# Fitting a minibinder to a KilA-N domain

The surface this binder covers is a largely helical patch, bordered by loops and strands, where nonpolar side chains sit among charged ones. It belongs to a KilA-N domain-containing protein from Betaproteobacteria.

Target: MWARTALVTRTYPATGQALTFRADGWFNMTAAAQAFGRRLDNFWILPTTAEYLGALRESLKISELSTTKRGHHGGTWAHPKLAVFFARWLDVKFSVWCDMVIEELVRGATPSSDAFKGPSALGHSQPGFAAKH

Starting design, a three-helix minibinder of 73 residues: MSEEERRLRRLLREVREQLIRSMLEQDPGASRAEVLEEIARRAQAYIRSENLSPEVKEYYRNMLAFVEAKMRQ

Co-folded model of the target and the binder:
């Protein structure tokens, strides 16, 4: 079990907002939701979140998707696989950026070859955005 | 009961605990009882929906049972 991990801050170019990741690719959901003026509880309660979590259990056997940290950089932190899905709920362009940062971090920040690096280079509209409502 | 099933139950319990925590953090004036009642109302509305699969409705039924148990404590 790996419990100790350094924090990494990256600036989202479109807004200048500083976002914090763990070096193993975990992502601070609380800080991101606040930066986008969204409520994290609205993410957890959504049917699309329920569907995604069900699909993850079938595919990845992940025993832990999120954890809570207190103090500086406190909040709910998400496993990399949940983080990209969550980021898409906030904003599609943001999720593409998050996916690229997380991919880099998970690879240990080592410069990679020119080969394709990630599965989610393309984003979608946020769940429920068009439906408003 | 398989190990995968035990992991899933643990995961979903963590999700429900995160939901409670996030609502308390987002509404600092809200009591725990008020947060639990709101989660129950939202879950009940989804359970009644005609547009959700049985699997998604079960997610909300389990959420409702979880918060109702906490209200009795």

All structures and binding effects here are computed, and none has been tested experimentally. Each variant carries substitutions in the binder and is compared with the reference, the best design so far.

## Variant 1

Problem: Binder V15, in helix 1, rests against target W44. What does V15->K do?

Solution: The variant is predicted to bind far worse, and no reliable pose emerges. A long, charged side chain probably fits poorly in this nonpolar contact.

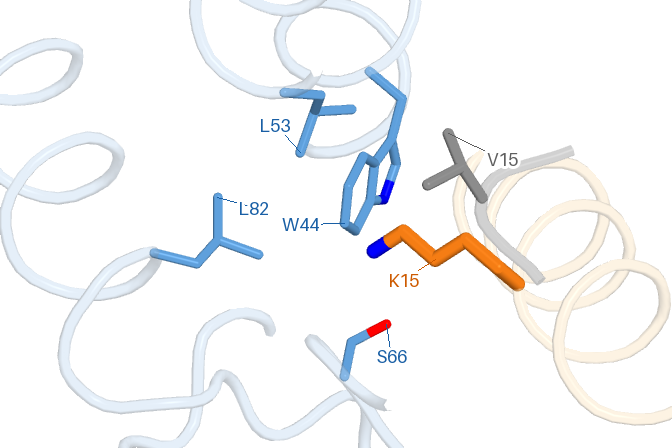
V15->K laid onto the reference pose near target W44 and L53, with the old side chain gray, the new one orange and target residues blue. Dashes in these pictures mark polar contacts in a single prediction; the text goes by what most predictions agree on, which may be fewer bonds.

## Variant 2

Problem: Binder L19 and S22 touch target D41, while Y46 in helix 2 meets target P47. How does L19->I/S22->M/Y46->F fare?

Solution: It is predicted to impair binding, leaving the binder's placement uncertain. Methionine may crowd D41, but the three effects cannot be separated.

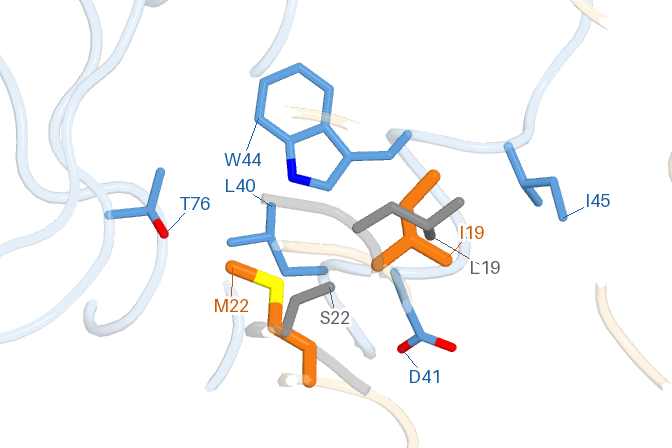
L19->I/S22->M near target L40, D41, W44 and I45.

## Variant 3

Problem: Binder L19, S22 and M23 all lie against target D41. What follows from L19->V/S22->A/M23->A?

Solution: This variant is predicted to bind far better and becomes the reference. The pose shifts: V19 meets target W44 and I45, both alanines touch D41, and A22 also reaches L40. Binder L11 moves from target L65 to L53, V15 leaves W44, L8 leaves R57, and Y59 gains L46 and P47. Together, the smaller side chains may let helix 1 settle onto the nonpolar surface.

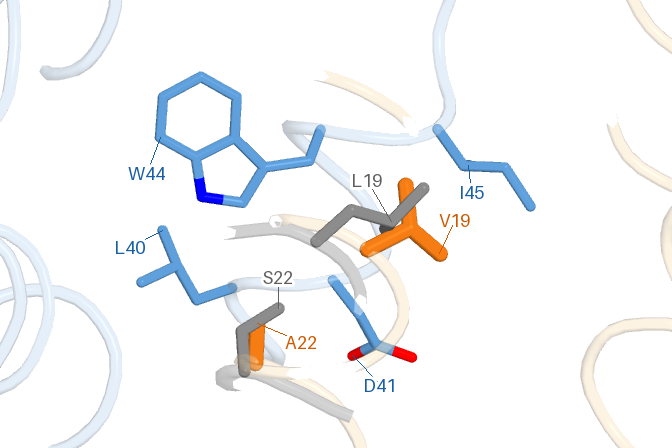
L19->V/S22->A near target L40, D41, W44 and I45.

## Variant 4

Problem: Binder Q18 contacts target W44, A22 contacts L40 and D41, and Q26 contacts R39. In helix 3, Y59 covers target L46, P47 and A50. What about Q18->R/A22->S/Q26->D/Y59->T?

Solution: The set is predicted to be very damaging, with no dependable binding mode. Losing the broad tyrosine ring is one plausible cause among several.

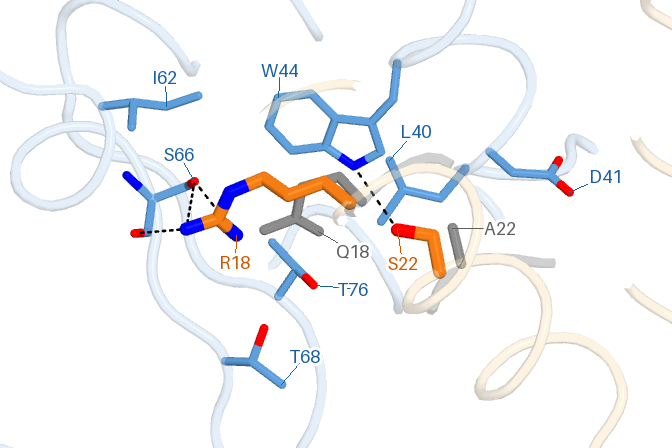
Q18->R/A22->S near target L40, D41, W44 and S66.

## Variant 5

Problem: Binder V19 sits against target W44 and I45. What happens with V19->G?

Solution: The change is predicted to impair binding severely, and the model finds no convincing pose. Glycine removes the nonpolar contact and may also loosen helix 1.

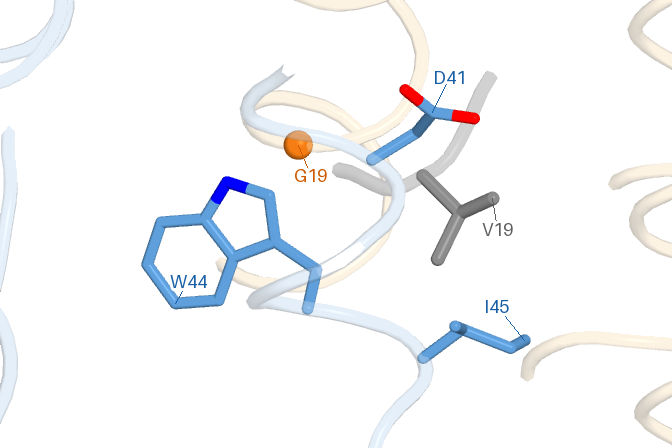
V19->G beside target D41, W44 and I45.

## Variant 6

Problem: Binder V15 now touches target A50. How does V15->A compare?

Solution: The variant is predicted to bind much worse. A15 contacts target W44 instead of A50. Alanine's lone methyl group probably fills the space less well than valine's branched side chain.

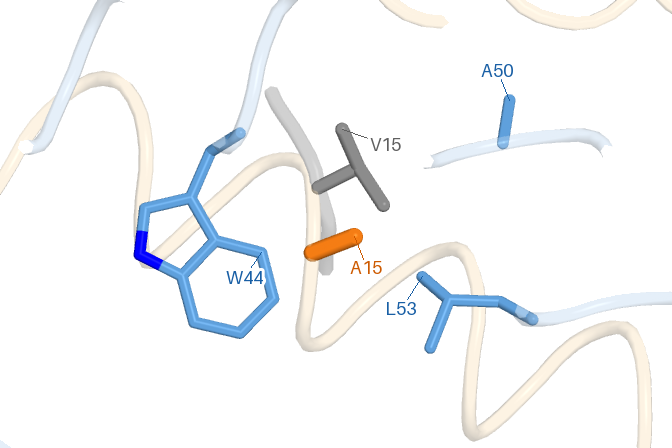
V15->A among target W44, A50 and L53.

## Variant 7

Problem: Binder Y60, in helix 3, hydrogen-bonds to the backbone of target I45 and leans on P47. What is the effect of Y60->N?

Solution: It is predicted to be highly damaging. N60 only grazes I45, apparently too short to replace either interaction. Binder Y59 also trades target A50 for I45, and binder R42 approaches the like-charged target R39.

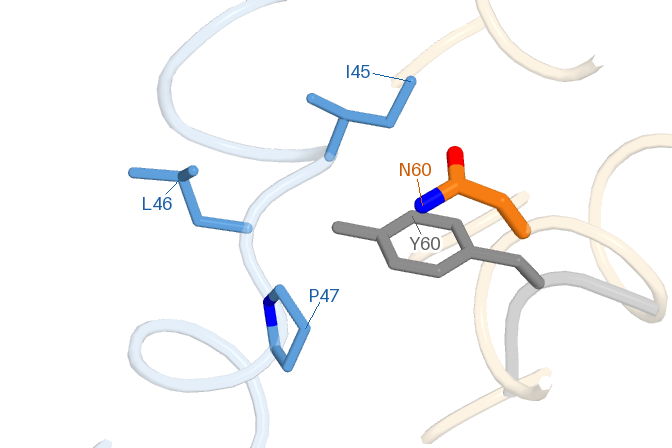
Y60->N beside target I45, L46 and P47.

## Variant 8

Problem: Binder V19 touches target W44 and I45, A23 touches D41, E25 brushes T30 and T68, and Y60 engages the I45 backbone and P47. How does V19->L/A23->R/E25->N/Y60->W do?

Solution: It is predicted to bind far worse, without a trustworthy pose. Three contact residues grow and the tyrosine hydroxyl disappears, so crowding or a lost hydrogen bond could be responsible.

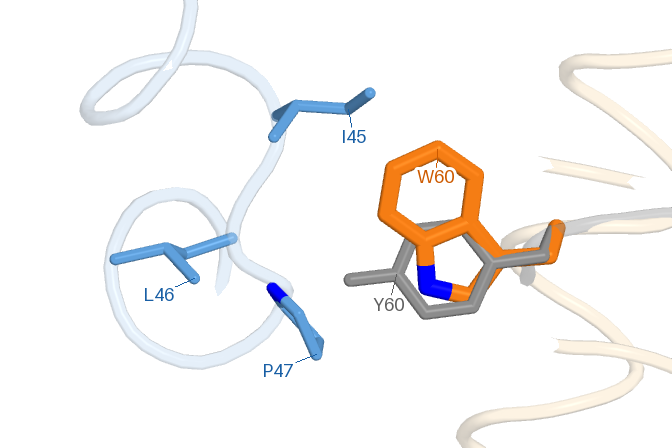
Y60->W laid onto the reference pose near target I45, L46 and P47.

## Variant 9

Problem: Binder Y59 spans target L46, P47 and A50. What does Y59->D bring?

Solution: Aspartate is predicted to impair binding greatly, and the complex cannot be modelled with confidence. A short, charged group is probably a poor replacement for a ring on this nonpolar patch.

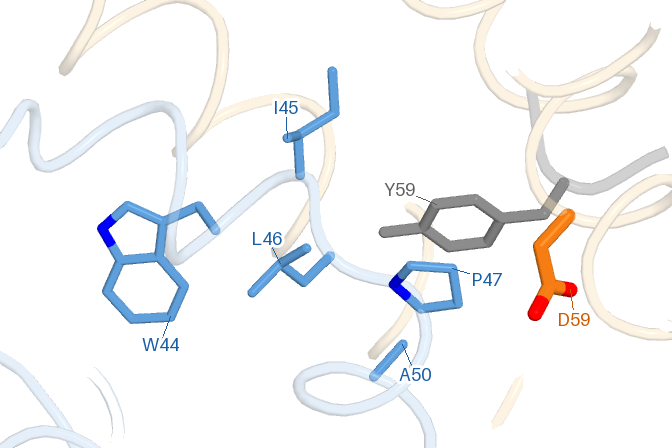
Y59->D near target L46, P47 and A50.

## Variant 10

Problem: Binder D27, in the loop after helix 1, forms a salt bridge with target R39. What comes of D27->W?

Solution: The variant is predicted to bind worse. W27 lies against R39, but the salt bridge is gone and binder R42 now sits near that arginine. Ring contact seemingly does not make up for the lost charge pairing.

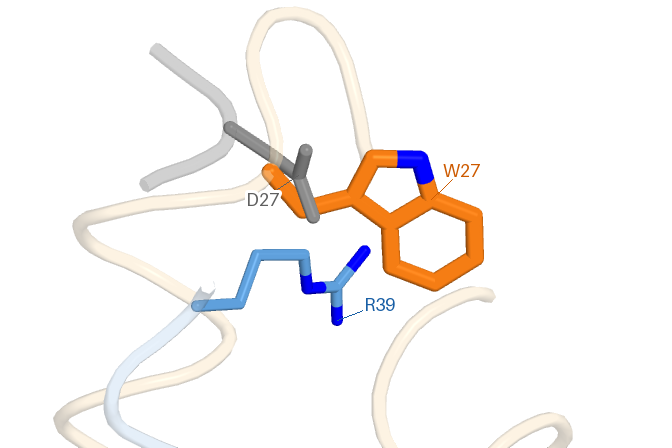
D27->W beside target R39.

## Variant 11

Problem: Binder V19 meets target W44 and I45, Q26 meets R39, and loop residue P28 has no lasting contact. How does V19->I/Q26->N/P28->G perform?

Solution: The combination is predicted to be strongly damaging, and its pose is unresolved. Extra bulk at 19 or a floppier loop might contribute, though neither is tested alone.

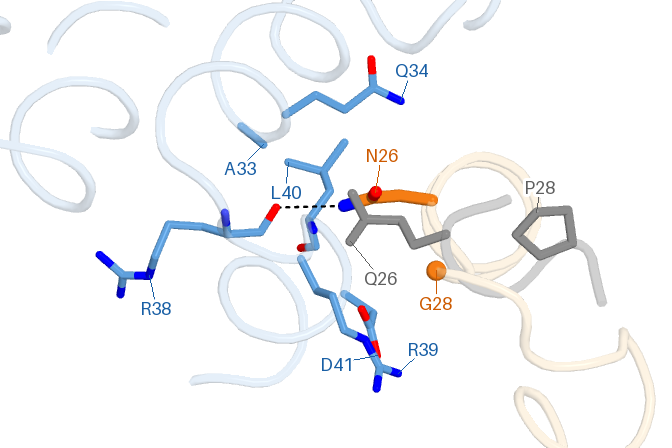
Q26->N/P28->G near target R38, R39, L40 and D41.

## Variant 12

Problem: Binder Q18, in helix 1, lies along target W44. What does Q18->K change?

Solution: Lysine is predicted to improve binding, and this variant becomes the reference. K18 keeps the W44 contact and adds a hydrogen bond to target S66. Its hydrocarbon stem likely suits the ring while its amino tip reaches the polar strand.

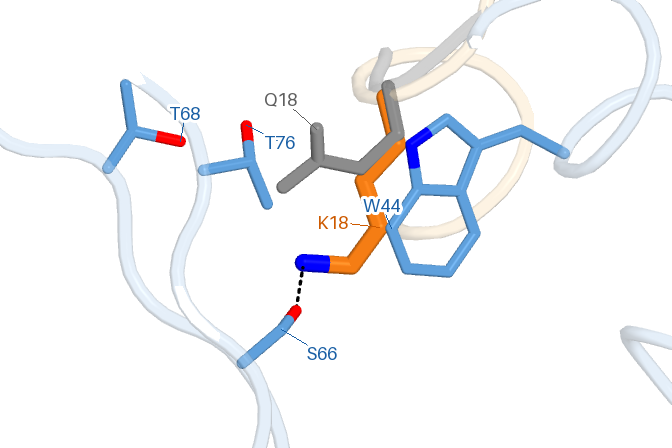
Q18->K near target W44, S66 and T68.

## Variant 13

Problem: Binder L11 touches target L53 and R57, V15 touches A50, A22 touches L40 and D41, and D27 pairs with R39. What results from L11->D/V15->W/A22->Y/D27->W?

Solution: The variant is predicted to bind much worse and has no credible placement. Large rings at 15 and 22 may obstruct helix 1, while aspartate removes a nonpolar contact and W27 cannot form the salt bridge.

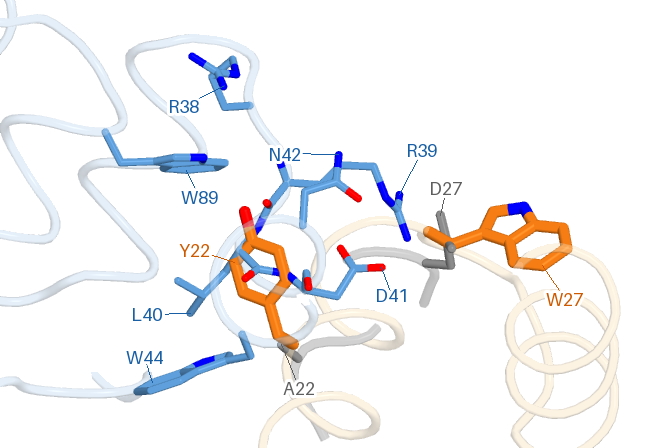
A22->Y/D27->W laid onto the reference pose near target R39, L40 and D41.

## Variant 14

Problem: Binder Q26 contacts target R39 and V56 contacts P47, whereas E4 and L52 have no persistent partners. How does E4->R/Q26->S/L52->V/V56->N fare?

Solution: The set is predicted to be advantageous and becomes the reference. S26 and N56 keep the same partners, V52 still has none, and R4 just brushes target E58. Charge attraction there might help, but the contacts do not clearly explain the gain.

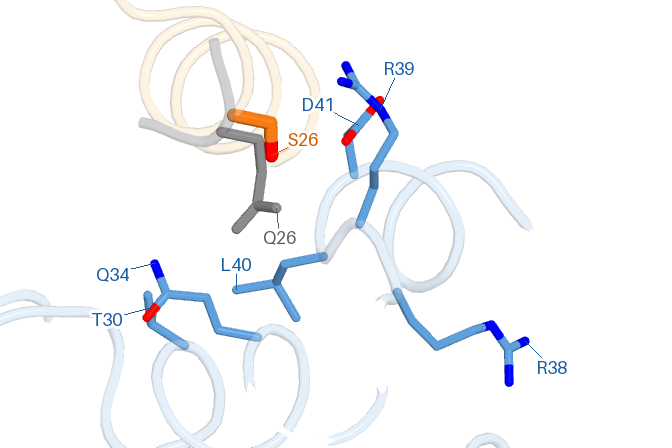
Q26->S near target R38, R39 and D41.

## Variant 15

Problem: Binder K18 engages target W44 and S66, V19 meets W44 and I45, and S26 meets R39. Binder Y59 covers target L46, P47 and A50 and hydrogen-bonds to the I45 backbone. What about K18->I/V19->L/S26->Q/Y59->T?

Solution: These changes are predicted to impair binding sharply, and no clear pose is found. Removing the lysine tip and the tyrosine ring may both matter, as may enlarging residue 19.

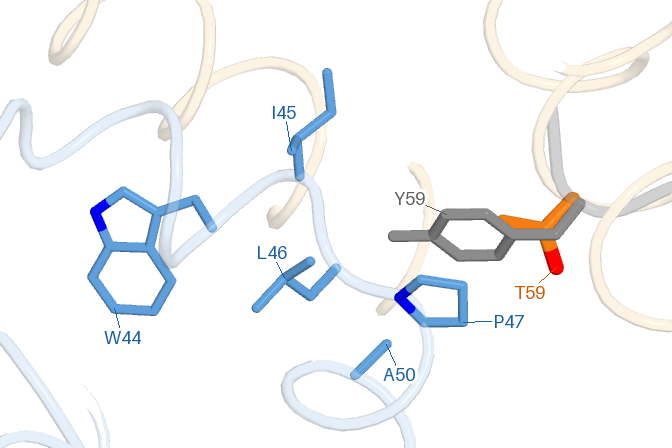
Y59->T laid onto the reference pose near target I45, L46, P47 and A50.

## Variant 16

Problem: Binder A23, late in helix 1, touches target D41. What does A23->P do?

Solution: Proline is predicted to be very damaging, with the binding mode left in doubt. It lacks a backbone hydrogen-bond donor and probably distorts the helix where it meets the target.

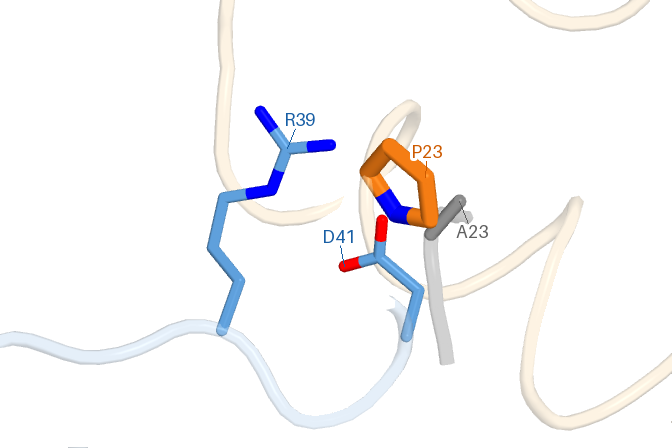
A23->P near target R39 and D41.

## What this target wants

The best design is variant 14, which also carries the substitutions of variants 3 and 12. It has a confidently modelled interface and is predicted to bind far better than the start.

Final design: MSERERRLRRLLREVREKVIRAALESDPGASRAEVLEEIARRAQAYIRSENVSPENKEYYRNMLAFVEAKMRQ

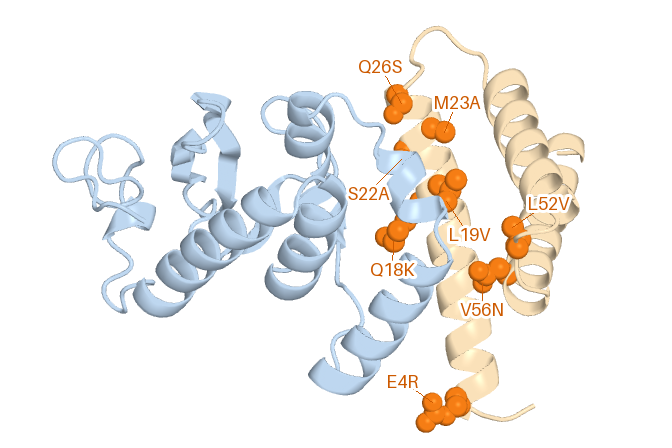
The final complex, with the target pale blue, the binder pale orange and side chains that differ from the start as orange spheres.

The predictions favor compact nonpolar side chains along binder helix 1: valines at 15 and 19 against target A50, W44 and I45, and alanines at 22 and 23 over L40 and D41. The choices at 19, 22 and 23 earn their credit as a group. In helix 3, the predictions favor tyrosines at 59 and 60, which cover the area around target P47 and hydrogen-bond to the I45 backbone.

Around this core, the models prefer lysine at binder 18, reaching target S66, and aspartate at 27, pairing with target R39. The final design also bridges binder E14 to target R57 and binder R42 to target D41, though neither binder position is varied.

The predictions argue against charge at binder 15 or 59, shrinking 15, 19 or 60, proline at 23, and giving up the salt bridge at 27. Extra bulk at 19, 22 or 23 also looks unfavorable, although that evidence comes only from combined substitutions.